User: Which surface of the target does this minibinder cover? The target is an ATP-dependent RNA helicase from a Gammaproteobacteria bacterium, possibly just one domain of it.

Target sequence: MNRRTATVAQTATTTPDLIRNRVALLIRHYLSTRSPAIAASVVRHIEQLCDHPEFDGDSEERCMYLRLRRHWRWLSIAPTELRSHV

Starting binder sequence: DIYHEYFAAMIAYIIRQIKRVKKSPGKHSKKHKKLVKDFDKLAKSAKKAKKSDDDDDEDHEEKDERLFVKAMLIFLDLWQIVRKIKKERKKR

Modelled complex:
């Protein structure tokens, strides 16, 4: 009984709120790492949120995330050499 | 170029959202007050950096990126507060 609920909560079921939280977490990680791979993950999570069948945001929120996606896509293709040279 | 346009547009949007949240009726939590304070500090830093940017060969693109990302993190936190207020009003 409880195993089914725990399995769903861990990985198989991702709610819009979980995705919103992950986007913020990934952006925080980008601040400390400046990794293009992290930026690519931000893009993928924004797309997952906006395409989510249970997306509960309004058009203002969708438009805001799509604007963020354009920026993060640009960061994800930036040369690693320029960004990770420490 | 592109950083400049994104930075200006996002800061203007964030300023507008902070003005809305500041004017919200009701109690302002410690988290809300801290976010506003952090944003005011960031905005002052951004103005100071802009004033001194045009006469040095420094890595100001990296500085602009850091300011933009920090502003975005503050914005997303404030957005969550506003979203929850809107959600509570819809339940009525």
């Amino acid at each position: 009984m409880n195993r089914r609920t725990a399995t769903v909560a861990q990985t198989a079921t991702t709610t819009p709120d979980l995705i919103r939280n992950r986007v913020a977490l990934l952006i925080r990680h980008y601040l400390s790492t400046r990794s293009p791979a992290i930026a690519a993950s931000v893009v993928r999570h924004i797309e997952q949120l906006c395409d989510h069948p249970e997306f509960d945001g309004d058009s203002e929120e969708r438009c805001m995330y799509l604007r963020l996606r354009r920026h993060w896509r640009w960061l994800s293709i930036a040369p690693t050499e320029l960004r990770s040279h420490v | 170029d592109i950083y400049h346009e994104y930075f200006a547009a996002m800061i203007a949007y964030i300023i507008r959202q902070i003005k809305r949240v500041k004017k919200s009726p009701g109690k302002h939590s410690k988290k809300h007050k801290k976010l506003v304070k952090d944003f005011d500090k960031l905005a002052k830093s951004a103005k100071k950096a802009k004033k001194s940017d045009d006469d040095d060969d420094e890595d100001h693109e990296e500085k602009d990126e850091r300011l933009f990302v920090k502003a975005m993190l503050i914005f997303l936190d404030l957005w969550q507060i506003v979203r929850k207020i809107k959600k509570e009003r819809k339940k009525r």

Expert: It covers a largely helical surface, where the target's Ile27, Leu31, Met64, Leu68 and Trp72 form a hydrophobic patch. Arg28 and Arg34 lie toward one end, and an acidic cluster including Asp56, Asp58, Glu60 and Glu61 toward the other. The binder's third helix makes most of the contacts, with help from its first. All structures and binding outcomes here are computed, not measured.

User: What does Phe68Met/Arg83Leu do in the binder?

Expert: It is predicted to be tolerated, with no real gain, so the parent sequence stays. In the third helix, Met68 rests against the target's His71 as the phenylalanine does. Leu83 gives up salt bridges to the target's Asp17 and Asp56, but also removes a positive charge beside its Arg20, and those effects may offset each other.

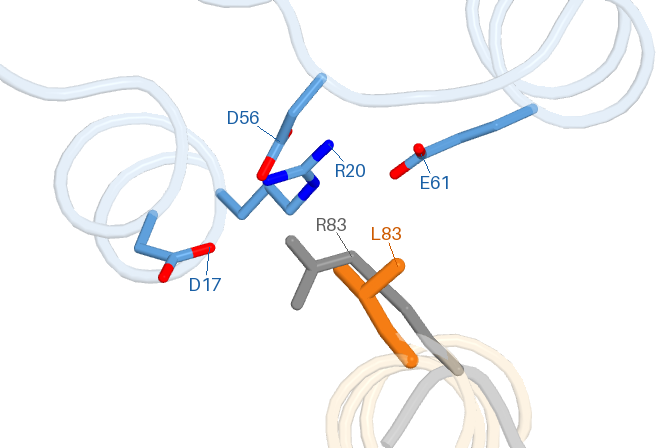
Arg83Leu near the target's Asp17, Arg20, Asp56 and Glu61, with the old side chain gray, the new one orange and target residues blue. These views use one predicted model apiece and draw its polar contacts as dashes; a bond that most other predictions lack is treated as absent in the text.

User: How about Leu73Gln/Trp79Phe?

Expert: This variant underperforms badly in silico and is dropped. In the parent sequence, Leu73 lies against the target's Ile27 and Arg28, and Trp79 against its Glu60, Glu61 and Met64. The variant has no reliable docking position, so its contacts are unknown. Losing a hydrophobic side chain at 73 is a plausible cause, though the two substitutions cannot be separated.

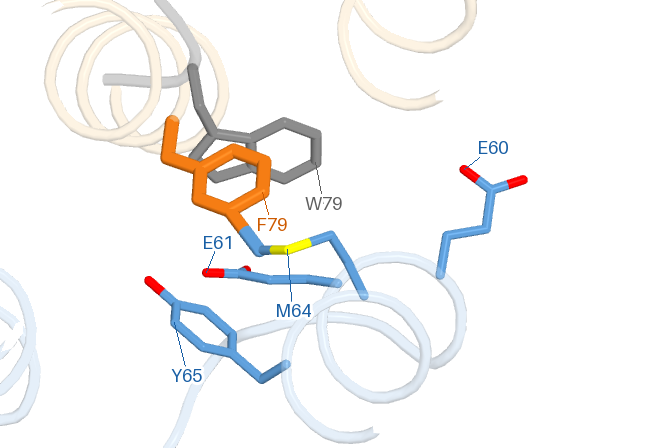
Trp79Phe beside the target's Glu60, Glu61, Met64 and Tyr65.

User: And Lys22Ala/Phe75Gln?

Expert: The pair is predicted to boost binding, and it becomes the parent sequence. Position 22, in the first helix, makes no lasting contact with either side chain. Gln75 keeps the phenylalanine's contact with the target's Met64, while the binder's Leu76 shifts from Met64 to the target's Ala24. An aromatic ring seems unnecessary at 75, but neither substitution can take sole credit.

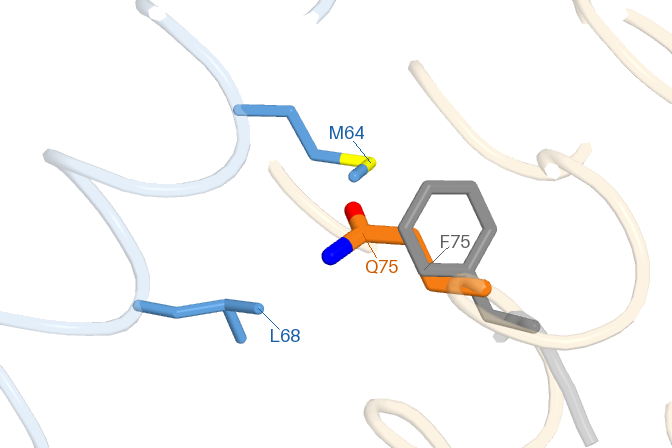
Phe75Gln with the target's Met64 and Leu68.

User: What happens with Phe68Thr/Met72Gln/Trp79Asn?

Expert: The calculation favors it, and all three substitutions carry forward. Thr68 only grazes the target's His71. Gln72 keeps methionine's packing on the target's Leu68 and hydrogen-bonds to its Trp72, whose ring NH can donate to an amide oxygen. Asn79 retains tryptophan's hydrogen bond to the target's Glu61 and its contact with Met64. The binder's first helix also engages the target's Glu60, through Tyr13 packing and an Arg16 salt bridge. Smaller polar side chains may let the helices settle more closely.

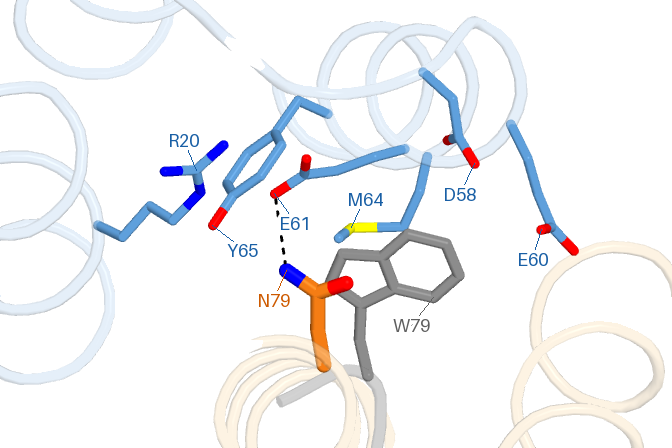
Trp79Asn among the target's Arg20, Asp58, Glu60, Glu61, Met64 and Tyr65.

User: What does Gln72Ser/Leu76Phe give?

Expert: It is predicted to diminish binding sharply and is set aside. Ser72 loses the hydrogen bond to the target's Trp72 and hardly reaches its Leu68. Phe76 keeps leucine's contacts with the target's Tyr65 and Leu68, but exchanges Ala24 and Met64 for Arg20 and Val23. Serine may be too short, the ring too bulky, or both.

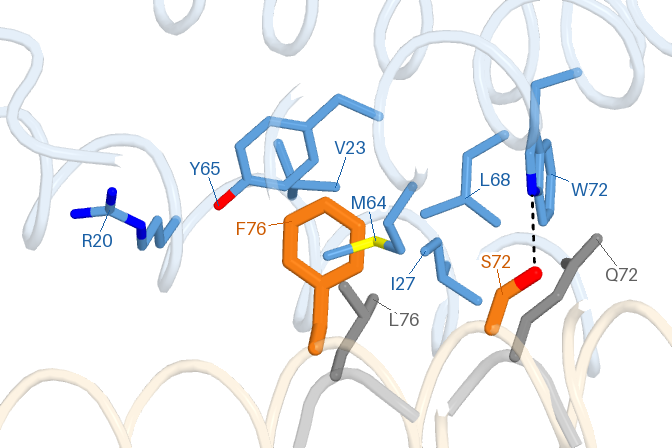
Leu76Phe and Gln72Ser with the target's Arg20, Val23, Ile27, Met64, Tyr65, Leu68 and Trp72.

User: How does Tyr6Trp/Leu73Phe/Arg83Ala fare?

Expert: The calculation strongly disfavors it, so the parent sequence stands. There, the first helix's Tyr6 touches the target's Arg67 and His71, Leu73 fits against its Ala24, Ile27 and Arg28, and Arg83 pairs with its Asp17 and Asp56. No dependable complex emerges for the variant. Since an earlier variant tolerates losing the charge at 83, the larger rings are the likelier suspects.

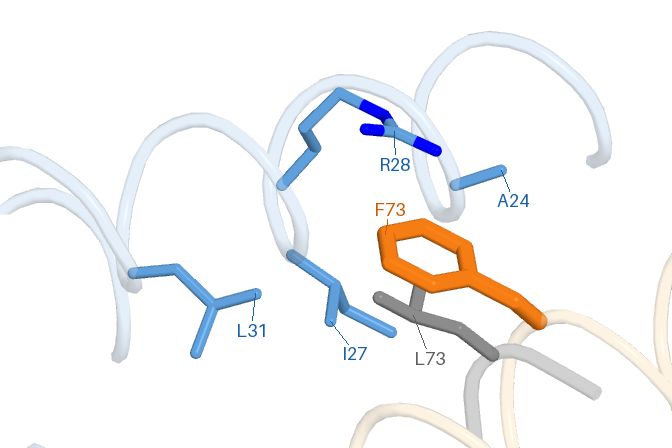
Leu73Phe facing the target's Ala24, Ile27, Arg28 and Leu31.

User: What about Arg16Glu/Leu73Ile?

Expert: This is predicted to be harmless, though no better, and is not kept. Ile73 holds on to the target's Ile27 and Arg28 and trades Ala24 for Leu31, so a similar aliphatic side chain appears to fit. Glu16 loses arginine's salt bridge to the target's Glu60, suggesting that this pairing is dispensable.

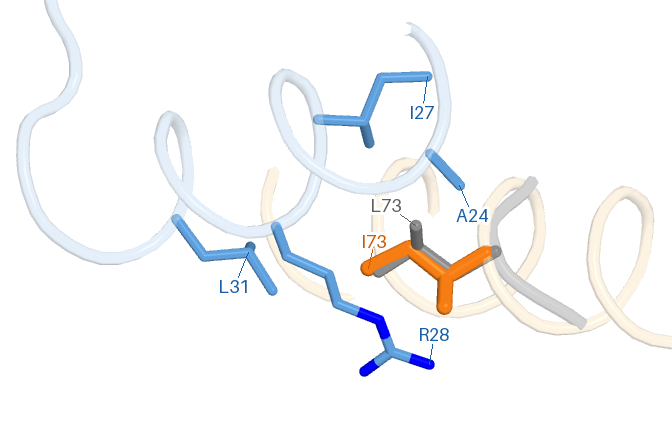
Leu73Ile alongside the target's Ala24, Ile27, Arg28 and Leu31.

User: And Tyr3Leu/Leu73Ile/Leu76Met?

Expert: It performs about as well as the parent sequence in silico and does not replace it. Near the binder's N-terminus, Tyr3 only brushes the target's Trp74, and Leu3 makes no lasting contact. Ile73 again meets the target's Ile27 and Arg28. Met76 keeps leucine's contacts with the target's Ala24, Tyr65 and Leu68 and swaps Met64 for Val23, as a flexible hydrophobic chain readily can.

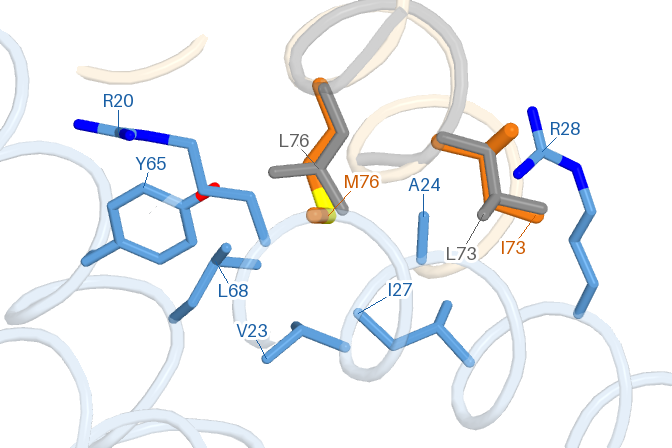
Leu76Met and Leu73Ile with the target's Arg20, Val23, Ala24, Ile27, Arg28, Tyr65 and Leu68.

User: What is the prediction for Gln72Ile/Leu73Asp?

Expert: It is predicted to be very damaging and is discarded. The binder docks differently, with Ile72 against the target's Ala24 and Arg28, away from glutamine's partners Leu68 and Trp72. Asp73 forms a salt bridge with the target's Arg28 in place of leucine's packing. That bridge apparently cannot make up for the lost hydrogen bond and hydrophobic fit.

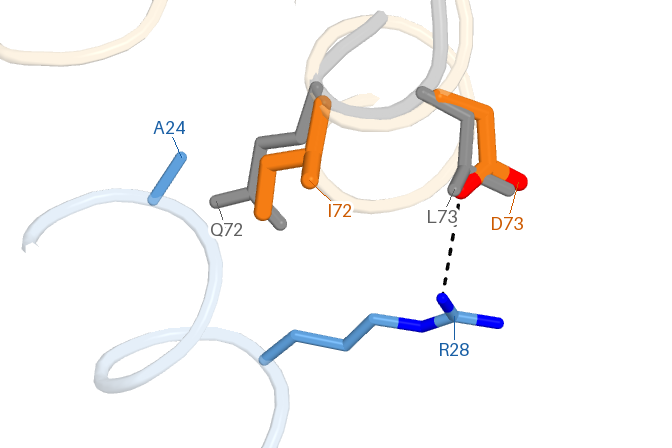
Gln72Ile and Leu73Asp near the target's Ala24 and Arg28, with the old binder laid onto the new pose.

User: How does Asp77Glu/Arg83Lys compare?

Expert: Predicted binding is essentially unchanged, as is the parent sequence. Glu77 loses aspartate's salt bridge to the target's Arg28. Lys83 still pairs with the target's Asp56, adds a hydrogen bond to its backbone, and bridges to Glu61 instead of Asp17. The acidic cluster seems to offer interchangeable partners.

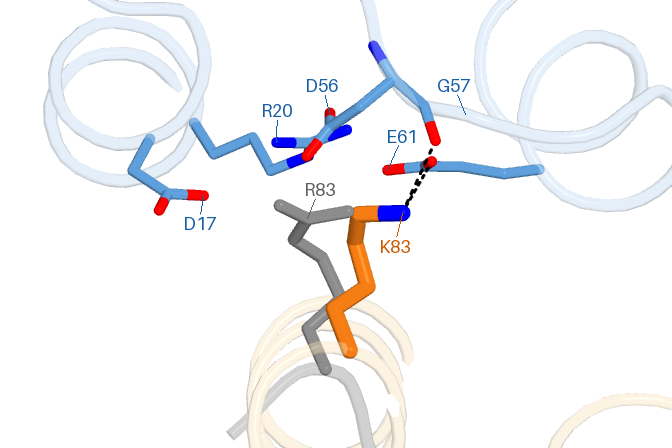
Arg83Lys among the target's Asp17, Arg20, Asp56, Gly57 and Glu61.

User: What of Glu62Tyr/Leu76Lys?

Expert: The pair is predicted to be severely harmful and is not adopted. No trustworthy binding arrangement is found. In the parent sequence, Glu62 only skims the target's Arg34, whereas Leu76 nestles among its Ala24, Met64, Tyr65 and Leu68. The cost of burying a charge there is the more likely explanation.

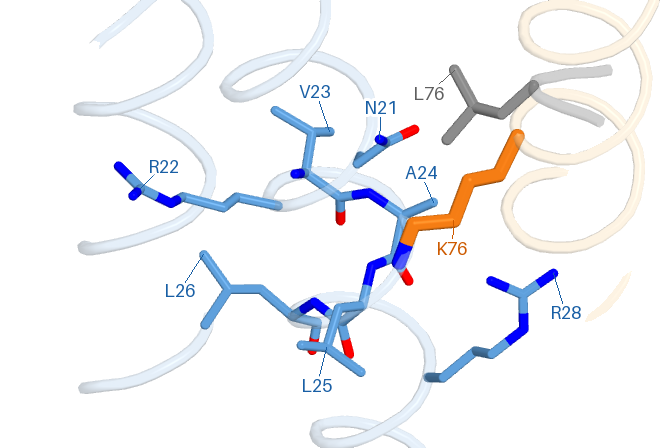
Leu76Lys near the target's Asn21 through Leu26 and Arg28, with the variant laid onto the earlier design's pose.

User: And Leu76Met/Lys86Arg?

Expert: This variant outperforms the parent sequence in silico and takes its place. Met76 keeps the contacts with the target's Ala24, Tyr65 and Leu68, though not Met64. Lys86 scarcely reaches the target's Asp58, while Arg86 hydrogen-bonds to the backbone of Asp56 in the same loop. The binder's Arg20 also switches its salt bridge from the target's Glu60 to Asp58. A better hold on that loop may explain the gain, but Arg86 is not tested alone.

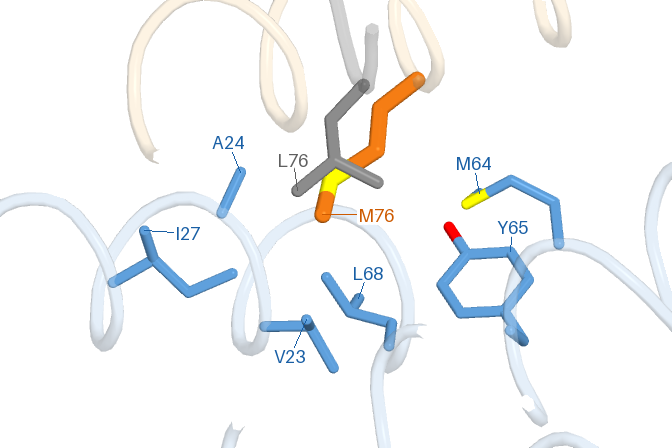
Leu76Met amid the target's Val23, Ala24, Ile27, Met64, Tyr65 and Leu68.

User: What does Val36Ile/Glu62Asp/Val69Ile do?

Expert: It is heavily disfavored by the calculation and goes no further. Position 36, in the second helix, stays off the target, and Asp62 preserves glutamate's salt bridge to the target's Arg34. Val69 sits on the target's Ile27 and Leu31, whereas Ile69 meets Tyr30, Leu31 and Trp72. The extra bulk could disturb the fit, but these modest changes do not clearly explain so large a drop.

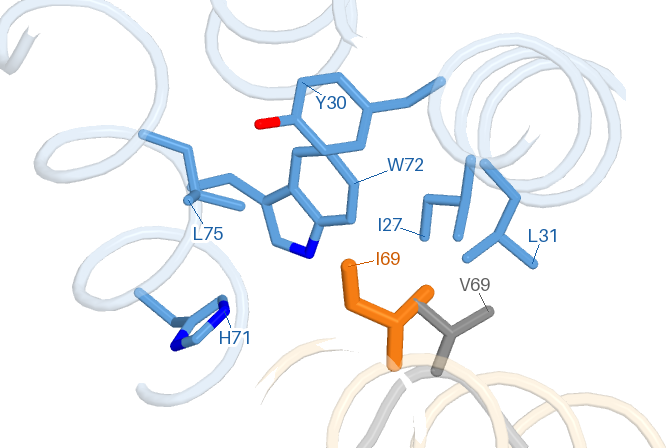
Val69Ile with the target's Ile27, Tyr30, Leu31, His71, Trp72 and Leu75.

User: How about Ser45Lys/Lys90Arg?

Expert: It is predicted to be tolerated without benefit and is not carried forward. Neither position 45 in the second helix nor 90 near the end of the third holds a contact with the target, before or after, which fits the neutral outcome.

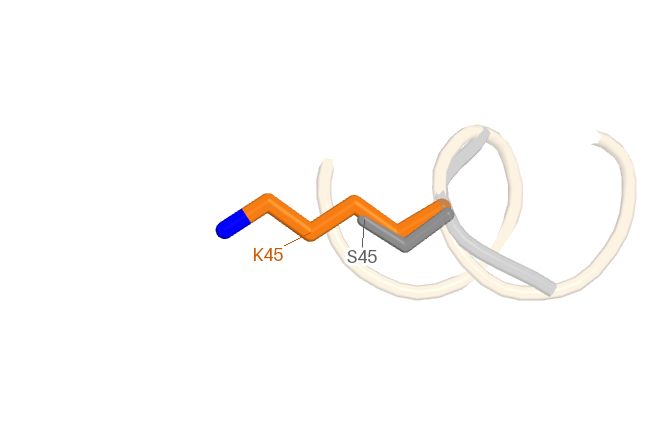
Ser45Lys, with no target residue close enough to be drawn.

User: What happens with Met76Ser/Asn79Leu?

Expert: Predicted binding diminishes greatly, so the parent sequence remains. The binder shifts, and Ser76 leaves the target's Tyr65 and Leu68, hydrogen-bonding to the Ala24 backbone and touching Arg28. Leu79 lies against the target's Ala24 and Tyr65, where asparagine meets Glu61. The binder's Gln72 loses both its packing and its hydrogen bond. Leucine may be moving into the hydrophobic space that serine vacates, pulling the helix out of register.

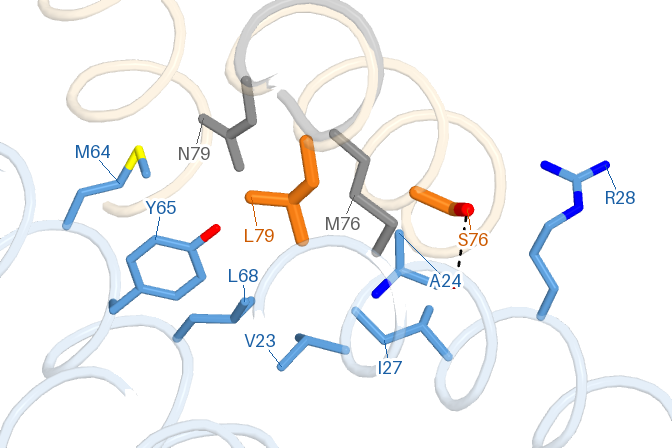
Met76Ser and Asn79Leu with the target's Val23, Ala24, Ile27, Arg28, Met64, Tyr65 and Leu68, the old binder laid onto the new pose.

User: And Tyr13Arg/Arg20Lys/Leu73Val?

Expert: This underperforms by a wide margin in silico and is rejected. Arg13 replaces tyrosine's packing on the target's Glu60 and Met64 with a positive charge next to its Arg67. The binder's Lys20 lacks arginine's salt bridge to the target's Asp58 and only brushes Glu60. The shorter Val73 keeps the target's Arg28 but loses Ala24. Any of these could contribute.

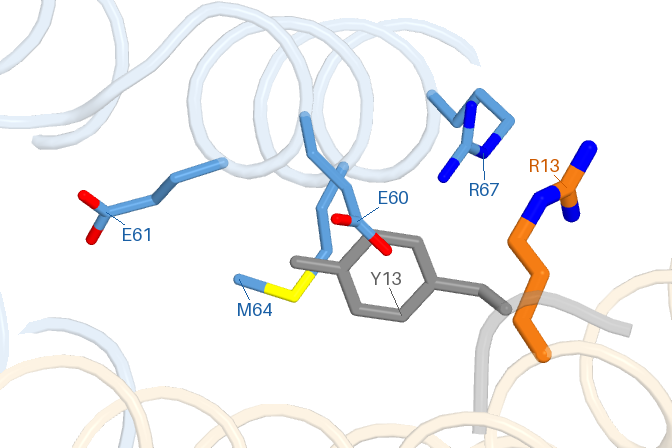
Tyr13Arg beside the target's Glu60, Glu61, Met64 and Arg67.

User: What about Met10Arg/His32Leu?

Expert: It is predicted to be highly damaging and is not retained. Met10 has no lasting target contact, Arg10 just grazes the target's Leu68, and position 32 in the second helix stays clear throughout. The binder's Tyr13 loses the target's Met64, and the binder's Arg16 and Arg20 lose their salt bridges. A charge near the hydrophobic patch may unsettle the first helix, though that is an inference.

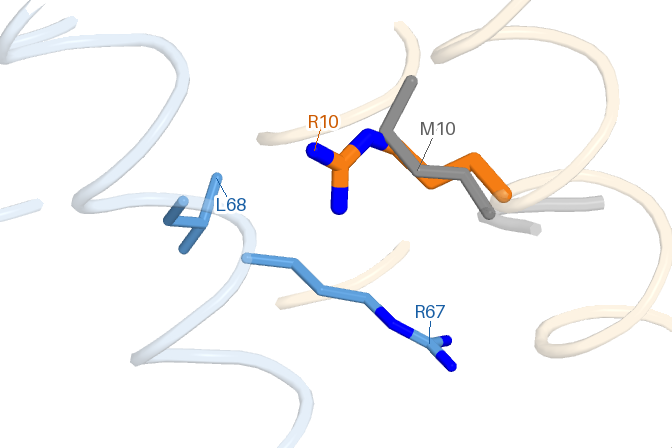
Met10Arg near the target's Arg67 and Leu68.

User: Which design comes out best, and what does this target want?

Expert: The best carries Lys22Ala/Phe68Thr/Met72Gln/Phe75Gln/Leu76Met/Trp79Asn/Lys86Arg. It far outperforms the starting design in silico, with a confidently predicted interface.

Its sequence is: DIYHEYFAAMIAYIIRQIKRVAKSPGKHSKKHKKLVKDFDKLAKSAKKAKKSDDDDDEDHEEKDERLTVKAQLIQMDLNQIVRKIRKERKKR

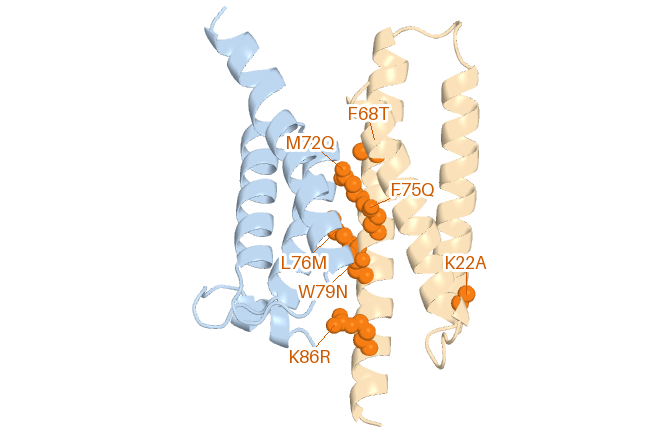
The whole final complex, with the target pale blue, the binder pale orange and side chains that differ from the start as orange spheres.

The predictions favor an aliphatic core on the binder's third helix: valine at 69 against the target's Ile27 and Leu31, leucine or isoleucine at 73 by its Arg28, and methionine or leucine at 76 against its Ala24, Tyr65 and Leu68. Beside that core they favor amides, with Gln72 hydrogen-bonding to the target's Trp72, Gln75 on its Met64 and Asn79 by its Glu61.

At the ends, the favored design offers Glu62 and Glu65 to the target's Arg34, and Arg20 and Arg86 to its acidic loop, while positions 16 and 83 appear more forgiving. The binder's Tyr6 and Tyr13 add packing from the first helix.

The calculations disfavor variants with polar, charged or aromatic side chains at 73 or 76, serine or isoleucine at 72, larger or smaller substitutes such as Ile69 and Val73, or arginine at 10 or 13. Each of these appears alongside other substitutions, so they are patterns to avoid rather than isolated causes.